# An antibody Fv against a Micrococcaceae tail assembly chaperone

Our target is a Micrococcaceae tail assembly chaperone, or possibly one domain of it: MADAIKVTDSTKIPAGAKKPQDRKKKVVVEDGYRVLELRGVELRIREELFDDFELLDELSYVDENPGYSGRLLRRMVGQLKYNELIEKIRDEETGRVSIEAGAQLLADLLEAATPN

We start from this antibody Fv: VH: EVKLHQSGAELVNPGASVKISCKAPGYDFDEYEIEWVKQRPGHGLEWIGEILIGPGHANYNEKFKDKATFTADTSSNTAYMQLSSLTSDDSAVYYCAKDEIRYWGQGTTVTVSS VL: DIELTQSPSSMYASLGERVTITCKASQDINMLLNWFQQKPGKSPKTLIYHLSNLADGVPSRFSGSGSGQDYSLIISSLEFEDMGIYYCLQIFFTKFTFGGGTKLELK

Predicted complex (target, then binder):
């Protein structure tokens, strides 16, 4: 189940997303949470979400349906951390967050959250 | 501006079926879900379920799994809910909504007579 | 299923009064909550989405807040047009759940 989601290759990082944290940081499991850092934002994701079959099933559609990335991100990290992450990927010239950038953020989250 | 337009009121016999339509804007129709909501007088709002238009996948509230069926036609930007085996308990206003119930249709009244 | 309990189920308030309506979830919903207003004979209207974002055309006297299991809709200064029924909705789980509603009436 945990490896059923085909995560997009993380080497396709949007322009301007690269930082010193290119090295994968170890995921720490703490009191039922996976603790990790993404785009300089510390995240605490409830471990039970990775055993939520209906959530994981919906994730399998993202590659062909990237418009659903936002609701999936919010459900994984919560509204507060979602707001923080979105500001990290906002295009400085347009003031917008593209669907591609949002989908890549979700892919990066799933990669970062994988223990092995 | 997001506008959802639902089909008109229905007066139907017990045991029959009805199909309610919900037309949405076309420019991002297959990138969002359409939600369906029931409101009986005195019962508040009940979530029936949703259809993720792109994949065509439906999630149902267990209470309505054997009552409601969701479909969509991307060529007409229209979602549908079919209610089957109608009883008086199905008399209600039914709403469609979009984007985690951010935008609402005007409602479709279904009246099941005897 | 996540249950949402709204309090109060009905209330009276005076024009200009600060009104607080609460929505308590049976478990942590990670701030994934929307608020709606419904007037007699009308469709529900979205007031607040994603915890605290005002929907288009909604006056700034409305605000939403909360965390964990406890959430509030606040009307900073009640206006006559604010009468109606208010509903919360959790959007955290695959199955969405509405609160039972709070009827707001002018005192």
């Amino acid at each position: 189940m945990a490896d059923a989601i085909k995560v997009t290759d993380s080497t396709k990082i949007p322009a301007g997303a690269k930082k010193p944290q290119d090295r994968k940081k170890k995921v720490v499991v703490e009191d039922g949470y996976r603790v990790l850092e993404l785009r300089g934002v510390e995240l605490r994701i409830r471990e039970e979400l990775f055993d939520d079959f209906e959530l994981l099933d919906e994730l399998s559609y993202v590659d062909e349906n990237p418009g659903y990335s936002g609701r999936l991100l919010r459900r994984m990290v919560g509204q507060l951390k979602y707001n923080e992450l979105i500001e990290k990927i906002r295009d400085e010239e347009t003031g917008r967050v593209s669907i591609e950038a949002g989908a890549q953020l979700l892919a990066d989250l799933l990669e970062a959250a994988t223990p092995n | 501006e997001v506008k959802l337009h639902q089909s008109g009121a229905e007066l139907v016999n017990p045991g029959a079926s009805v199909k309610i339509s919900c037309k949405a804007p076309g420019y991002d129709f297959d990138e969002y879900e359409i939600e369906w909501v029931k409101q009986r007088p005195g019962h508040g709002l009940e979530w029936i379920g949703e259809i993720l238009i792109g994949p065509g996948h439906a999630n149902y509230n267990e209470k309505f799994k054997d009552k409601a069926t969701f479909t969509a036609d991307t060529s007409s930007n229209t979602a549908y809910m079919q209610l089957s085996s109608l009883t008086s308990d199905d008399s209600a206003v039914y709403y469609c909504a979009k984007d985690e119930i951010r935008y609402w249709g005007q409602g479709t009244t279904v009246t099941v007579s005897s | 299923d996540i249950e949402l309990t709204q309090s109060p189920s009905s209330m009276y308030a005076s024009l200009g009064e600060r009104v607080t309506i609460t929505c308590k979830a049976s478990q942590d919903i990670n701030m994934l909550l929307n608020w709606f207003q419904q007037k007699p004979g009308k469709s529900p209207k979205t007031l607040i989405y994603h915890l605290s974002n005002l929907a288009d055309g909604v006056p700034s006297r409305f605000s939403g807040s909360g965390s964990g299991q406890d959430y509030s809709l606040i009307i900073s200064s009640l206006e006559f047009e604010d009468m109606g029924i208010y509903y919360c909705l959790q959007i955290f789980f695959t199955k969405f759940t509405f609160g039972g509603g709070t009827k707001l009436e002018l005192k």

Every structure and binding outcome we discuss is computed; none is measured. Numbering is sequential along each chain. Binder residues carry HC or LC, for heavy or light chain, and unlabelled residues are the target's.

The Fv sits on a mostly helical surface. The HC loops cover Glu58, Tyr61 and Tyr68, while HC Glu33 and HC Glu50 form salt bridges with Arg71, and HC Glu100 with Arg74. The LC loops lie across Arg74 and Arg75, reaching Gln79, Leu80 and the strand residue Arg46. We compare each mutant with the parent, the best design so far.

## 1. LC T94K

LC T94K weakens predicted binding. The CDR-L3 threonine rests against Glu54. Lysine forms a salt bridge with Glu58 and leans on Arg75, but puts positive charge near Arg71 and Arg75. That repulsion probably outweighs the new bridge.

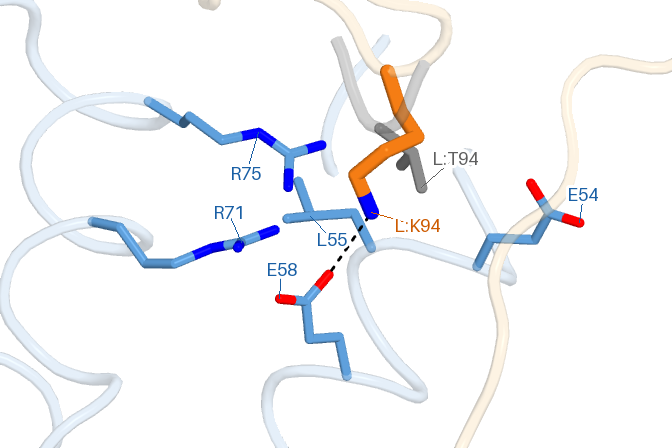
LC T94K near Glu54, Glu58, Arg71 and Arg75, with the old side chain gray, the new one orange and target residues blue. In every panel, a dashed line is a polar contact in that particular model; only those that persist from model to model count as bonds in the text.

## 2. HC H57K

With HC H57K, the modelled grip neither tightens nor loosens. Histidine, in CDR-H2, lies against Tyr61 and hydrogen-bonds to it. Lysine keeps only the packing, so that bond seems dispensable. We keep the parent.

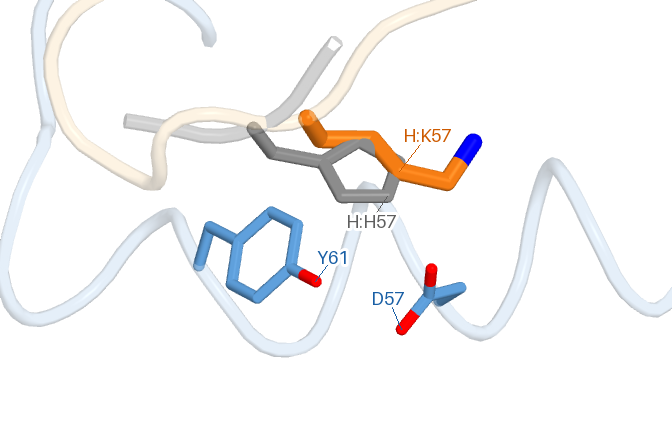
HC H57K beside Asp57 and Tyr61.

## 3. LC F92I

The LC F92I mutant is a weaker predicted binder than the parent. The CDR-L3 phenylalanine lies against Arg46 and Arg75, and aromatic faces suit arginine's flat guanidinium group. Isoleucine offers no such face, but the mutant cannot be placed reliably, so this explanation is tentative.

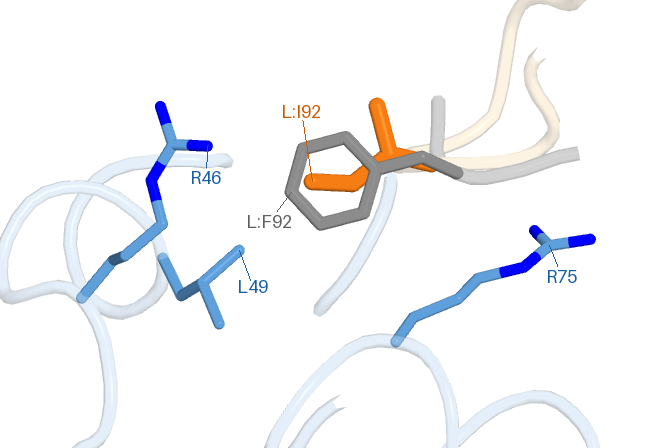
LC F92I with Arg46, Leu49 and Arg75.

## 4. LC L32E/F93Y

Once LC L32E/F93Y is in the sequence, expected affinity is far lower. In the parent, LC Leu32 of CDR-L1 nestles against Arg74 and Arg75, while LC Phe93 only grazes Arg75. Charging a packed position may be costly, but the binding mode is uncertain and we cannot separate the substitutions.

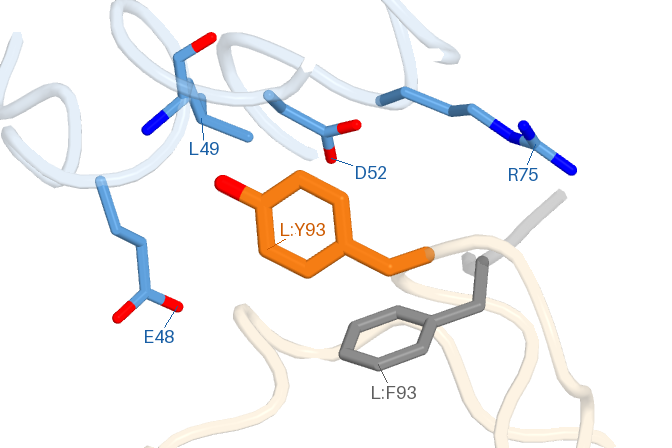
LC F93Y with Glu48, Leu49, Asp52 and Arg75.

## 5. HC N59Y / LC L51I

After HC N59Y / LC L51I, computed binding is reduced. HC Asn59 merely brushes Arg71, and LC Leu51, in CDR-L2, has no consistent partner. The mutant finds no dependable placement, and the old contacts don't explain the loss.

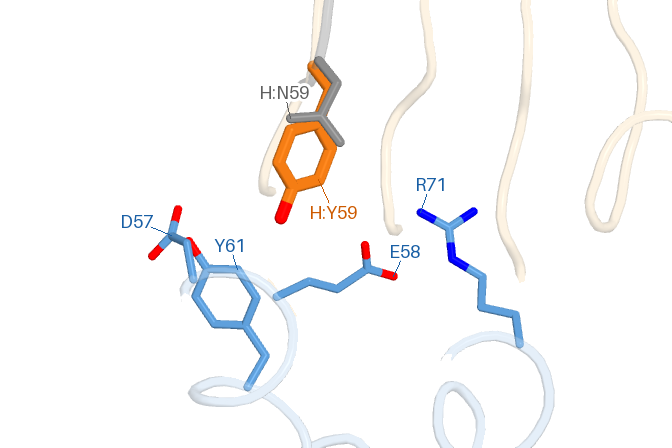
HC N59Y, laid onto the earlier design's pose, near Glu58, Tyr61 and Arg71.

## 6. HC E35N / LC F93Y

The predicted effect of HC E35N / LC F93Y is better engagement, and this becomes our parent. HC Glu35 skims Arg71, whereas asparagine makes no lasting contact. LC Tyr93 grazes Arg75, as phenylalanine does.

The gains lie elsewhere in CDR-H1: the HC Asp30 backbone hydrogen-bonds to Asn65, and HC Glu31 meets Asn65 and bonds to the Gly67 backbone. HC Pro55 loses its packing against Tyr68. The loop may be settling differently, but we cannot credit either substitution alone.

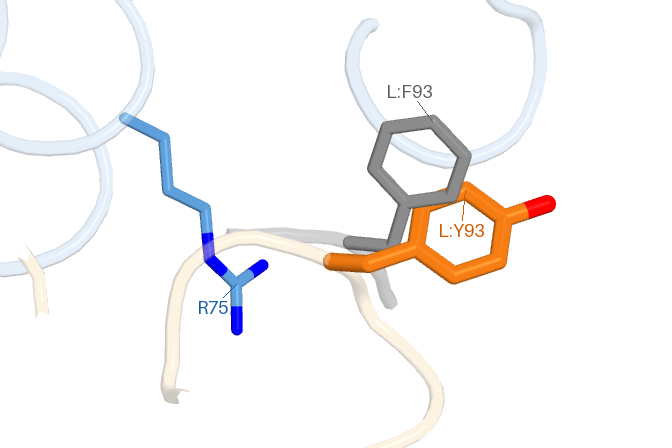
LC F93Y beside Arg75.

## 7. LC M31E

LC M31E strengthens predicted binding, and we carry it forward. Methionine in this CDR-L1 position simply rests on Leu80. Glutamate keeps that contact, lies along Gln79 and hydrogen-bonds to its backbone.

The neighbours join in. LC Asn30 bonds to the Arg75 backbone, the LC Phe92 backbone bonds to Arg75, and LC Leu51 now meets Leu80. A side chain that both packs and accepts a hydrogen bond seems to seat this whole edge.

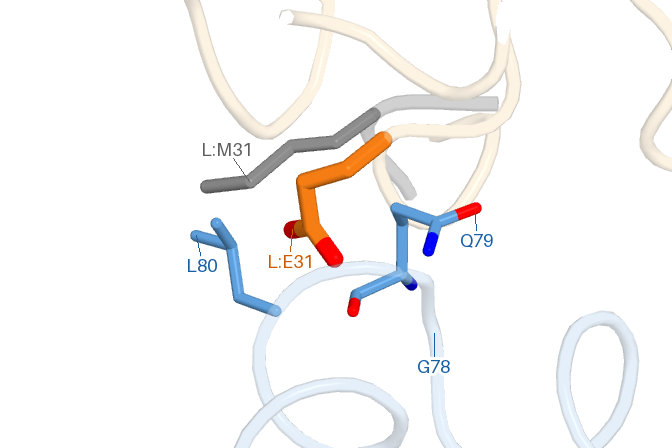
LC M31E with Gly78, Gln79 and Leu80.

## 8. HC E31D / LC F92L

With HC E31D / LC F92L, the modelled grip loosens. The shorter aspartate loses glutamate's packing against Asn65 and Gly67, and its bond to the Gly67 backbone. Leucine gives up the ring's hold on Arg46 and scarcely reaches Arg75. Nearby LC contacts fade too, though HC Glu100 gains a salt bridge with Arg75. Either substitution could be responsible.

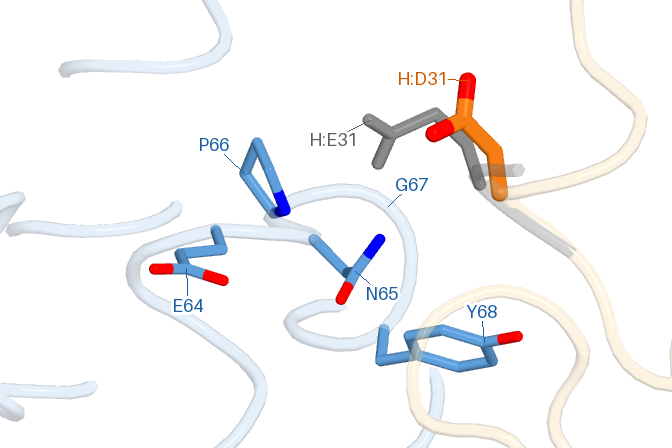
HC E31D with Asn65, Gly67 and Tyr68.

## 9. LC L32D

The LC L32D mutant is a far weaker predicted binder. Leucine spans Arg74, Arg75 and Gln79; aspartate reaches only Arg74, without a salt bridge. CDR-H1 also loses contacts at Asn65 and Gly67. An acid looks attractive beside arginines, but this spot apparently needs leucine's nonpolar shape against their stems.

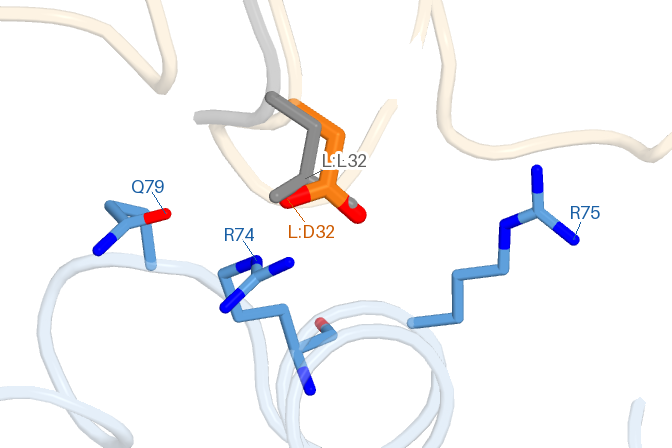
LC L32D with Arg74, Arg75 and Gln79.

## 10. LC L32T/F92H

With LC L32T/F92H in place, expected affinity is lower. Threonine keeps only Arg74 of leucine's partners. Histidine hydrogen-bonds to Arg46, but loses phenylalanine's packing and the backbone bond to Arg75. CDR-H1 again slips at Asn65 and Gly67. Polar replacements seem to cover these arginines poorly, though we cannot divide the blame.

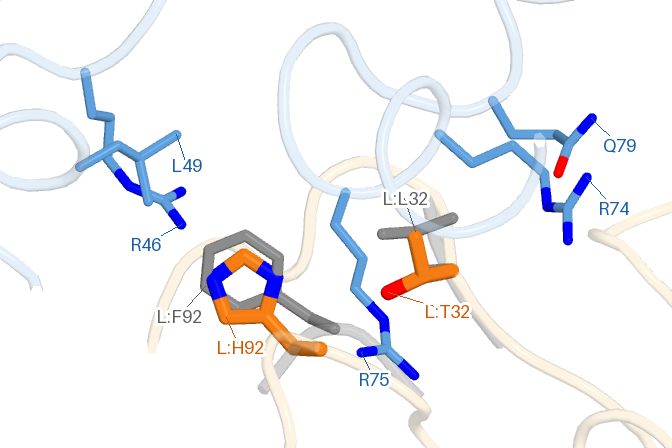
LC L32T/F92H with Arg46, Arg74, Arg75 and Gln79.

## 11. LC L51V

Computed binding after LC L51V is sharply reduced. Leucine reaches Leu80, and the shorter valine does not. LC His50 gains a hydrogen bond to Gln79, but HC Glu31 loses packing against Asn65 and Gly67, and HC Leu52 against Glu58. Leucine's particular shape may help position the whole Fv.

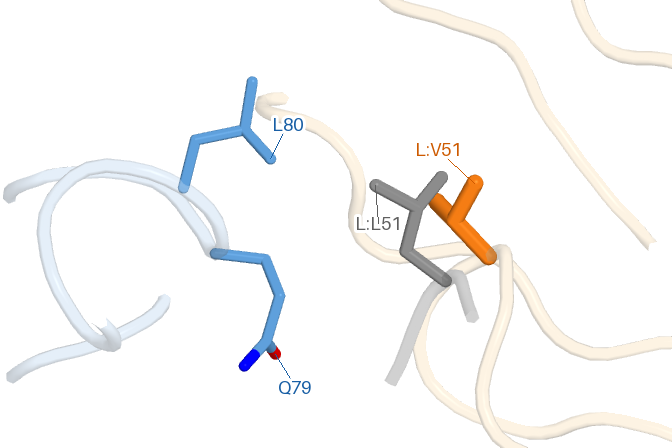
LC L51V near Gln79 and Leu80.

## 12. LC L32Y

The predicted effect of LC L32Y is much poorer engagement. Tyrosine still lies against Arg74 and Arg75, but leaves Gln79. HC His57 gains a bond to Asp57 and LC Leu51 meets Gln79, while CDR-H1 loses its hydrogen bonds at Asn65 and Gly67. With both smaller and larger residues faring badly, the fit here looks exacting.

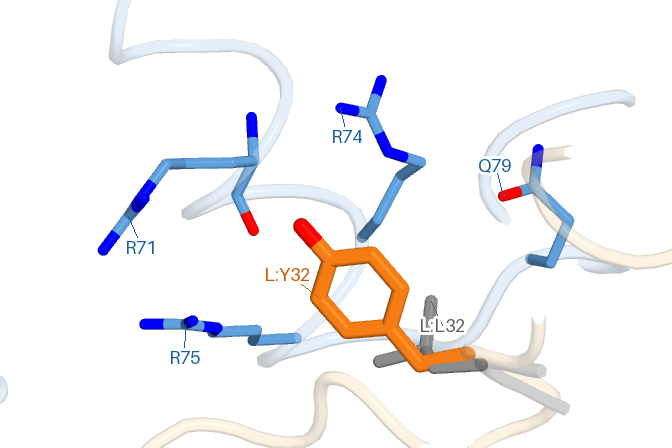
LC L32Y with Arg71, Arg74, Arg75 and Gln79.

## 13. LC L32D/H50E

LC L32D/H50E greatly weakens predicted binding. Besides the leucine, we replace a CDR-L2 histidine that hydrogen-bonds to Arg74 and lies against Arg74 and Gln79. No trustworthy pose emerges. LC L32D is very damaging alone, so we can only say that the added acid fails to rescue it.

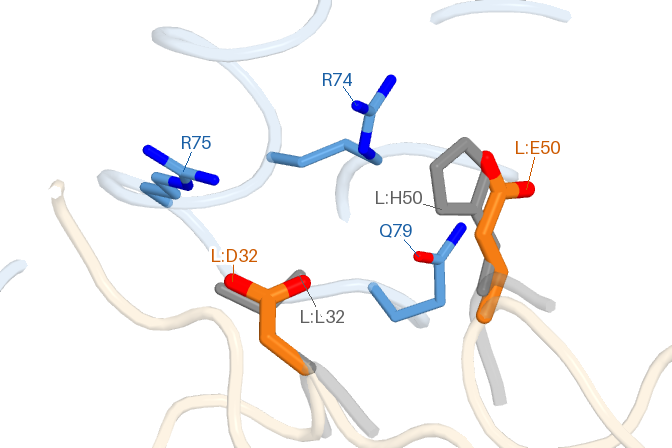
LC L32D/H50E with Arg74, Arg75 and Gln79.

## 14. HC Y32F

With HC Y32F, the modelled grip is about the same. This CDR-H1 residue bonds to Tyr68 through its backbone, which phenylalanine does equally well. The hydroxyl appears unnecessary, and the parent stays.

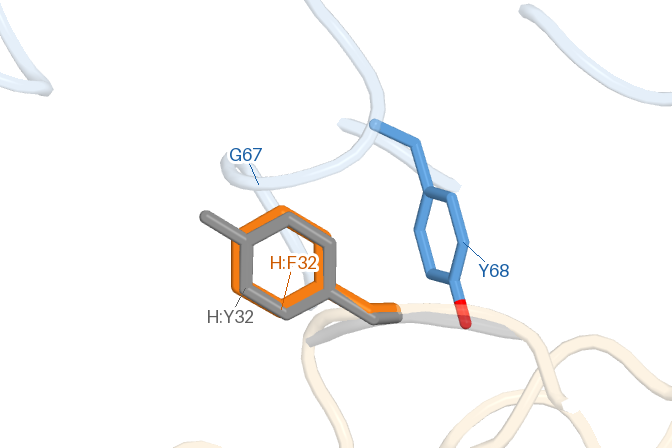
HC Y32F beside Gly67 and Tyr68.

## 15. HC P55E / LC E31W

The HC P55E / LC E31W mutant is a far weaker predicted binder. We lose the CDR-H2 proline that rests against Tyr61 and Tyr68, along with the glutamate that bonds to the Gln79 backbone. Either loss could matter, and the mutant's placement is too uncertain to tell us more.

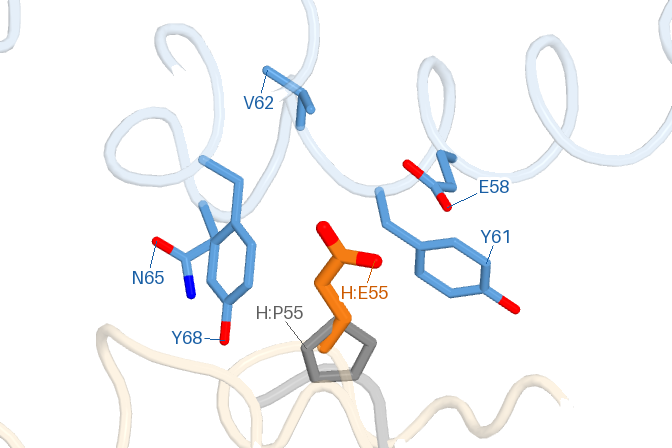
HC P55E with Glu58, Tyr61, Asn65 and Tyr68.

## 16. LC L51S/Y93M

Once we introduce LC L51S/Y93M, expected affinity is lower. Serine, like valine, falls short of Leu80, while methionine brushes Asp52 and Arg75 just as tyrosine does. LC His50 gains a bond to Gln79, but LC Leu32 leaves Gln79 and HC Asp30 loses its bond to Asn65. The contacts point toward the serine, without isolating it.

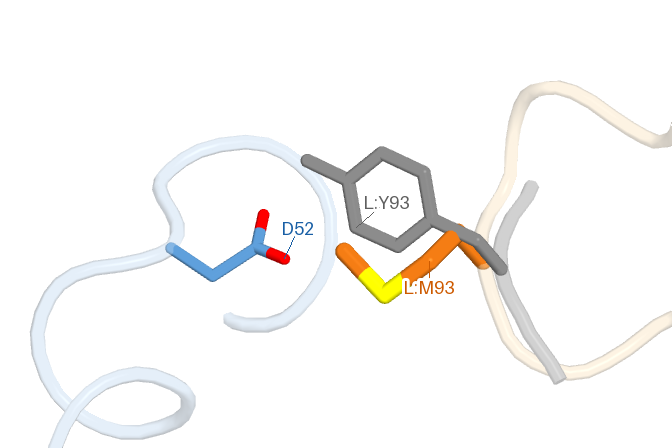
LC Y93M beside Asp52.

## 17. LC Y93G

Computed binding after LC Y93G is essentially unchanged. Tyrosine only skims Asp52 and Arg75, and glycine still skims Arg75. The side chain seems to contribute little, which hints that HC E35N drives the gain in mutant 6. We keep the parent.

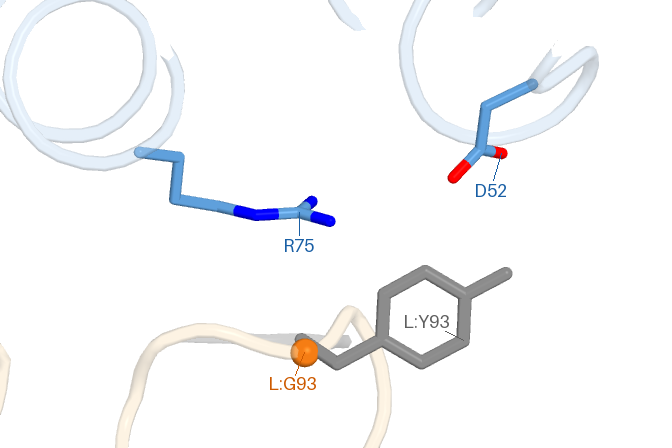
LC Y93G with Asp52 and Arg75.

## 18. HC I53E / LC L51F

The predicted effect of HC I53E / LC L51F is poorer engagement. Glutamate preserves the CDR-H2 backbone bond to Tyr68, and phenylalanine still meets Leu80. Yet HC Glu31 slips from Asn65 and Gly67, and LC Glu31 stops packing against Gln79. The substituted positions' own contacts don't explain the loss; a shift in seating might.

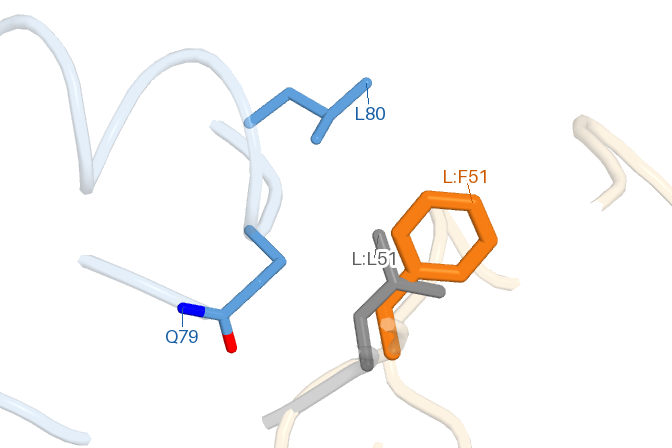
LC L51F near Gln79 and Leu80.

## The best design and what the target wants

Mutant 7 is our best design, carrying HC E35N and LC M31E/F93Y, and its predicted binding is far better than the starting Fv's.

Its sequence is: VH: EVKLHQSGAELVNPGASVKISCKAPGYDFDEYEINWVKQRPGHGLEWIGEILIGPGHANYNEKFKDKATFTADTSSNTAYMQLSSLTSDDSAVYYCAKDEIRYWGQGTTVTVSS VL: DIELTQSPSSMYASLGERVTITCKASQDINELLNWFQQKPGKSPKTLIYHLSNLADGVPSRFSGSGSGQDYSLIISSLEFEDMGIYYCLQIFYTKFTFGGGTKLELK

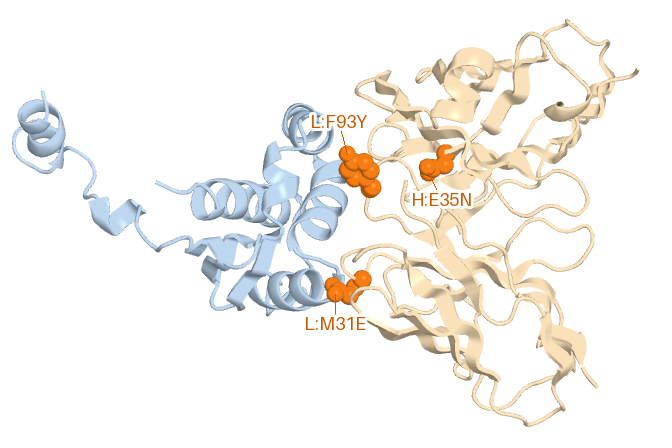
The final complex, with the target pale blue, the binder pale orange and side chains that differ from the start as orange spheres.

The predictions favor an acidic HC centre, with HC Glu33 and HC Glu50 at Arg71 and HC Glu100 at Arg74, though we never vary these. Beside it, HC Leu52 and HC Pro55 cover Tyr61 and Tyr68, and HC Glu31 reaches the Gly67 backbone, apparently helped by HC Asn35.

On the LC side, they favor shape: LC Leu32 against Arg74, Arg75 and Gln79, LC Phe92 against Arg46 and Arg75, and LC Leu51 against Leu80. LC Glu31 supplies a hydrogen-bond acceptor for the Gln79 backbone. HC Tyr32, HC His57 and LC Tyr93 each tolerate substitution.

The predictions argue against positive charge at LC position 94, nonaromatic residues at LC position 92, and shortening LC Leu51. Above all, they discourage trading LC Leu32 for an acid or a bulky ring, however inviting the nearby arginines look.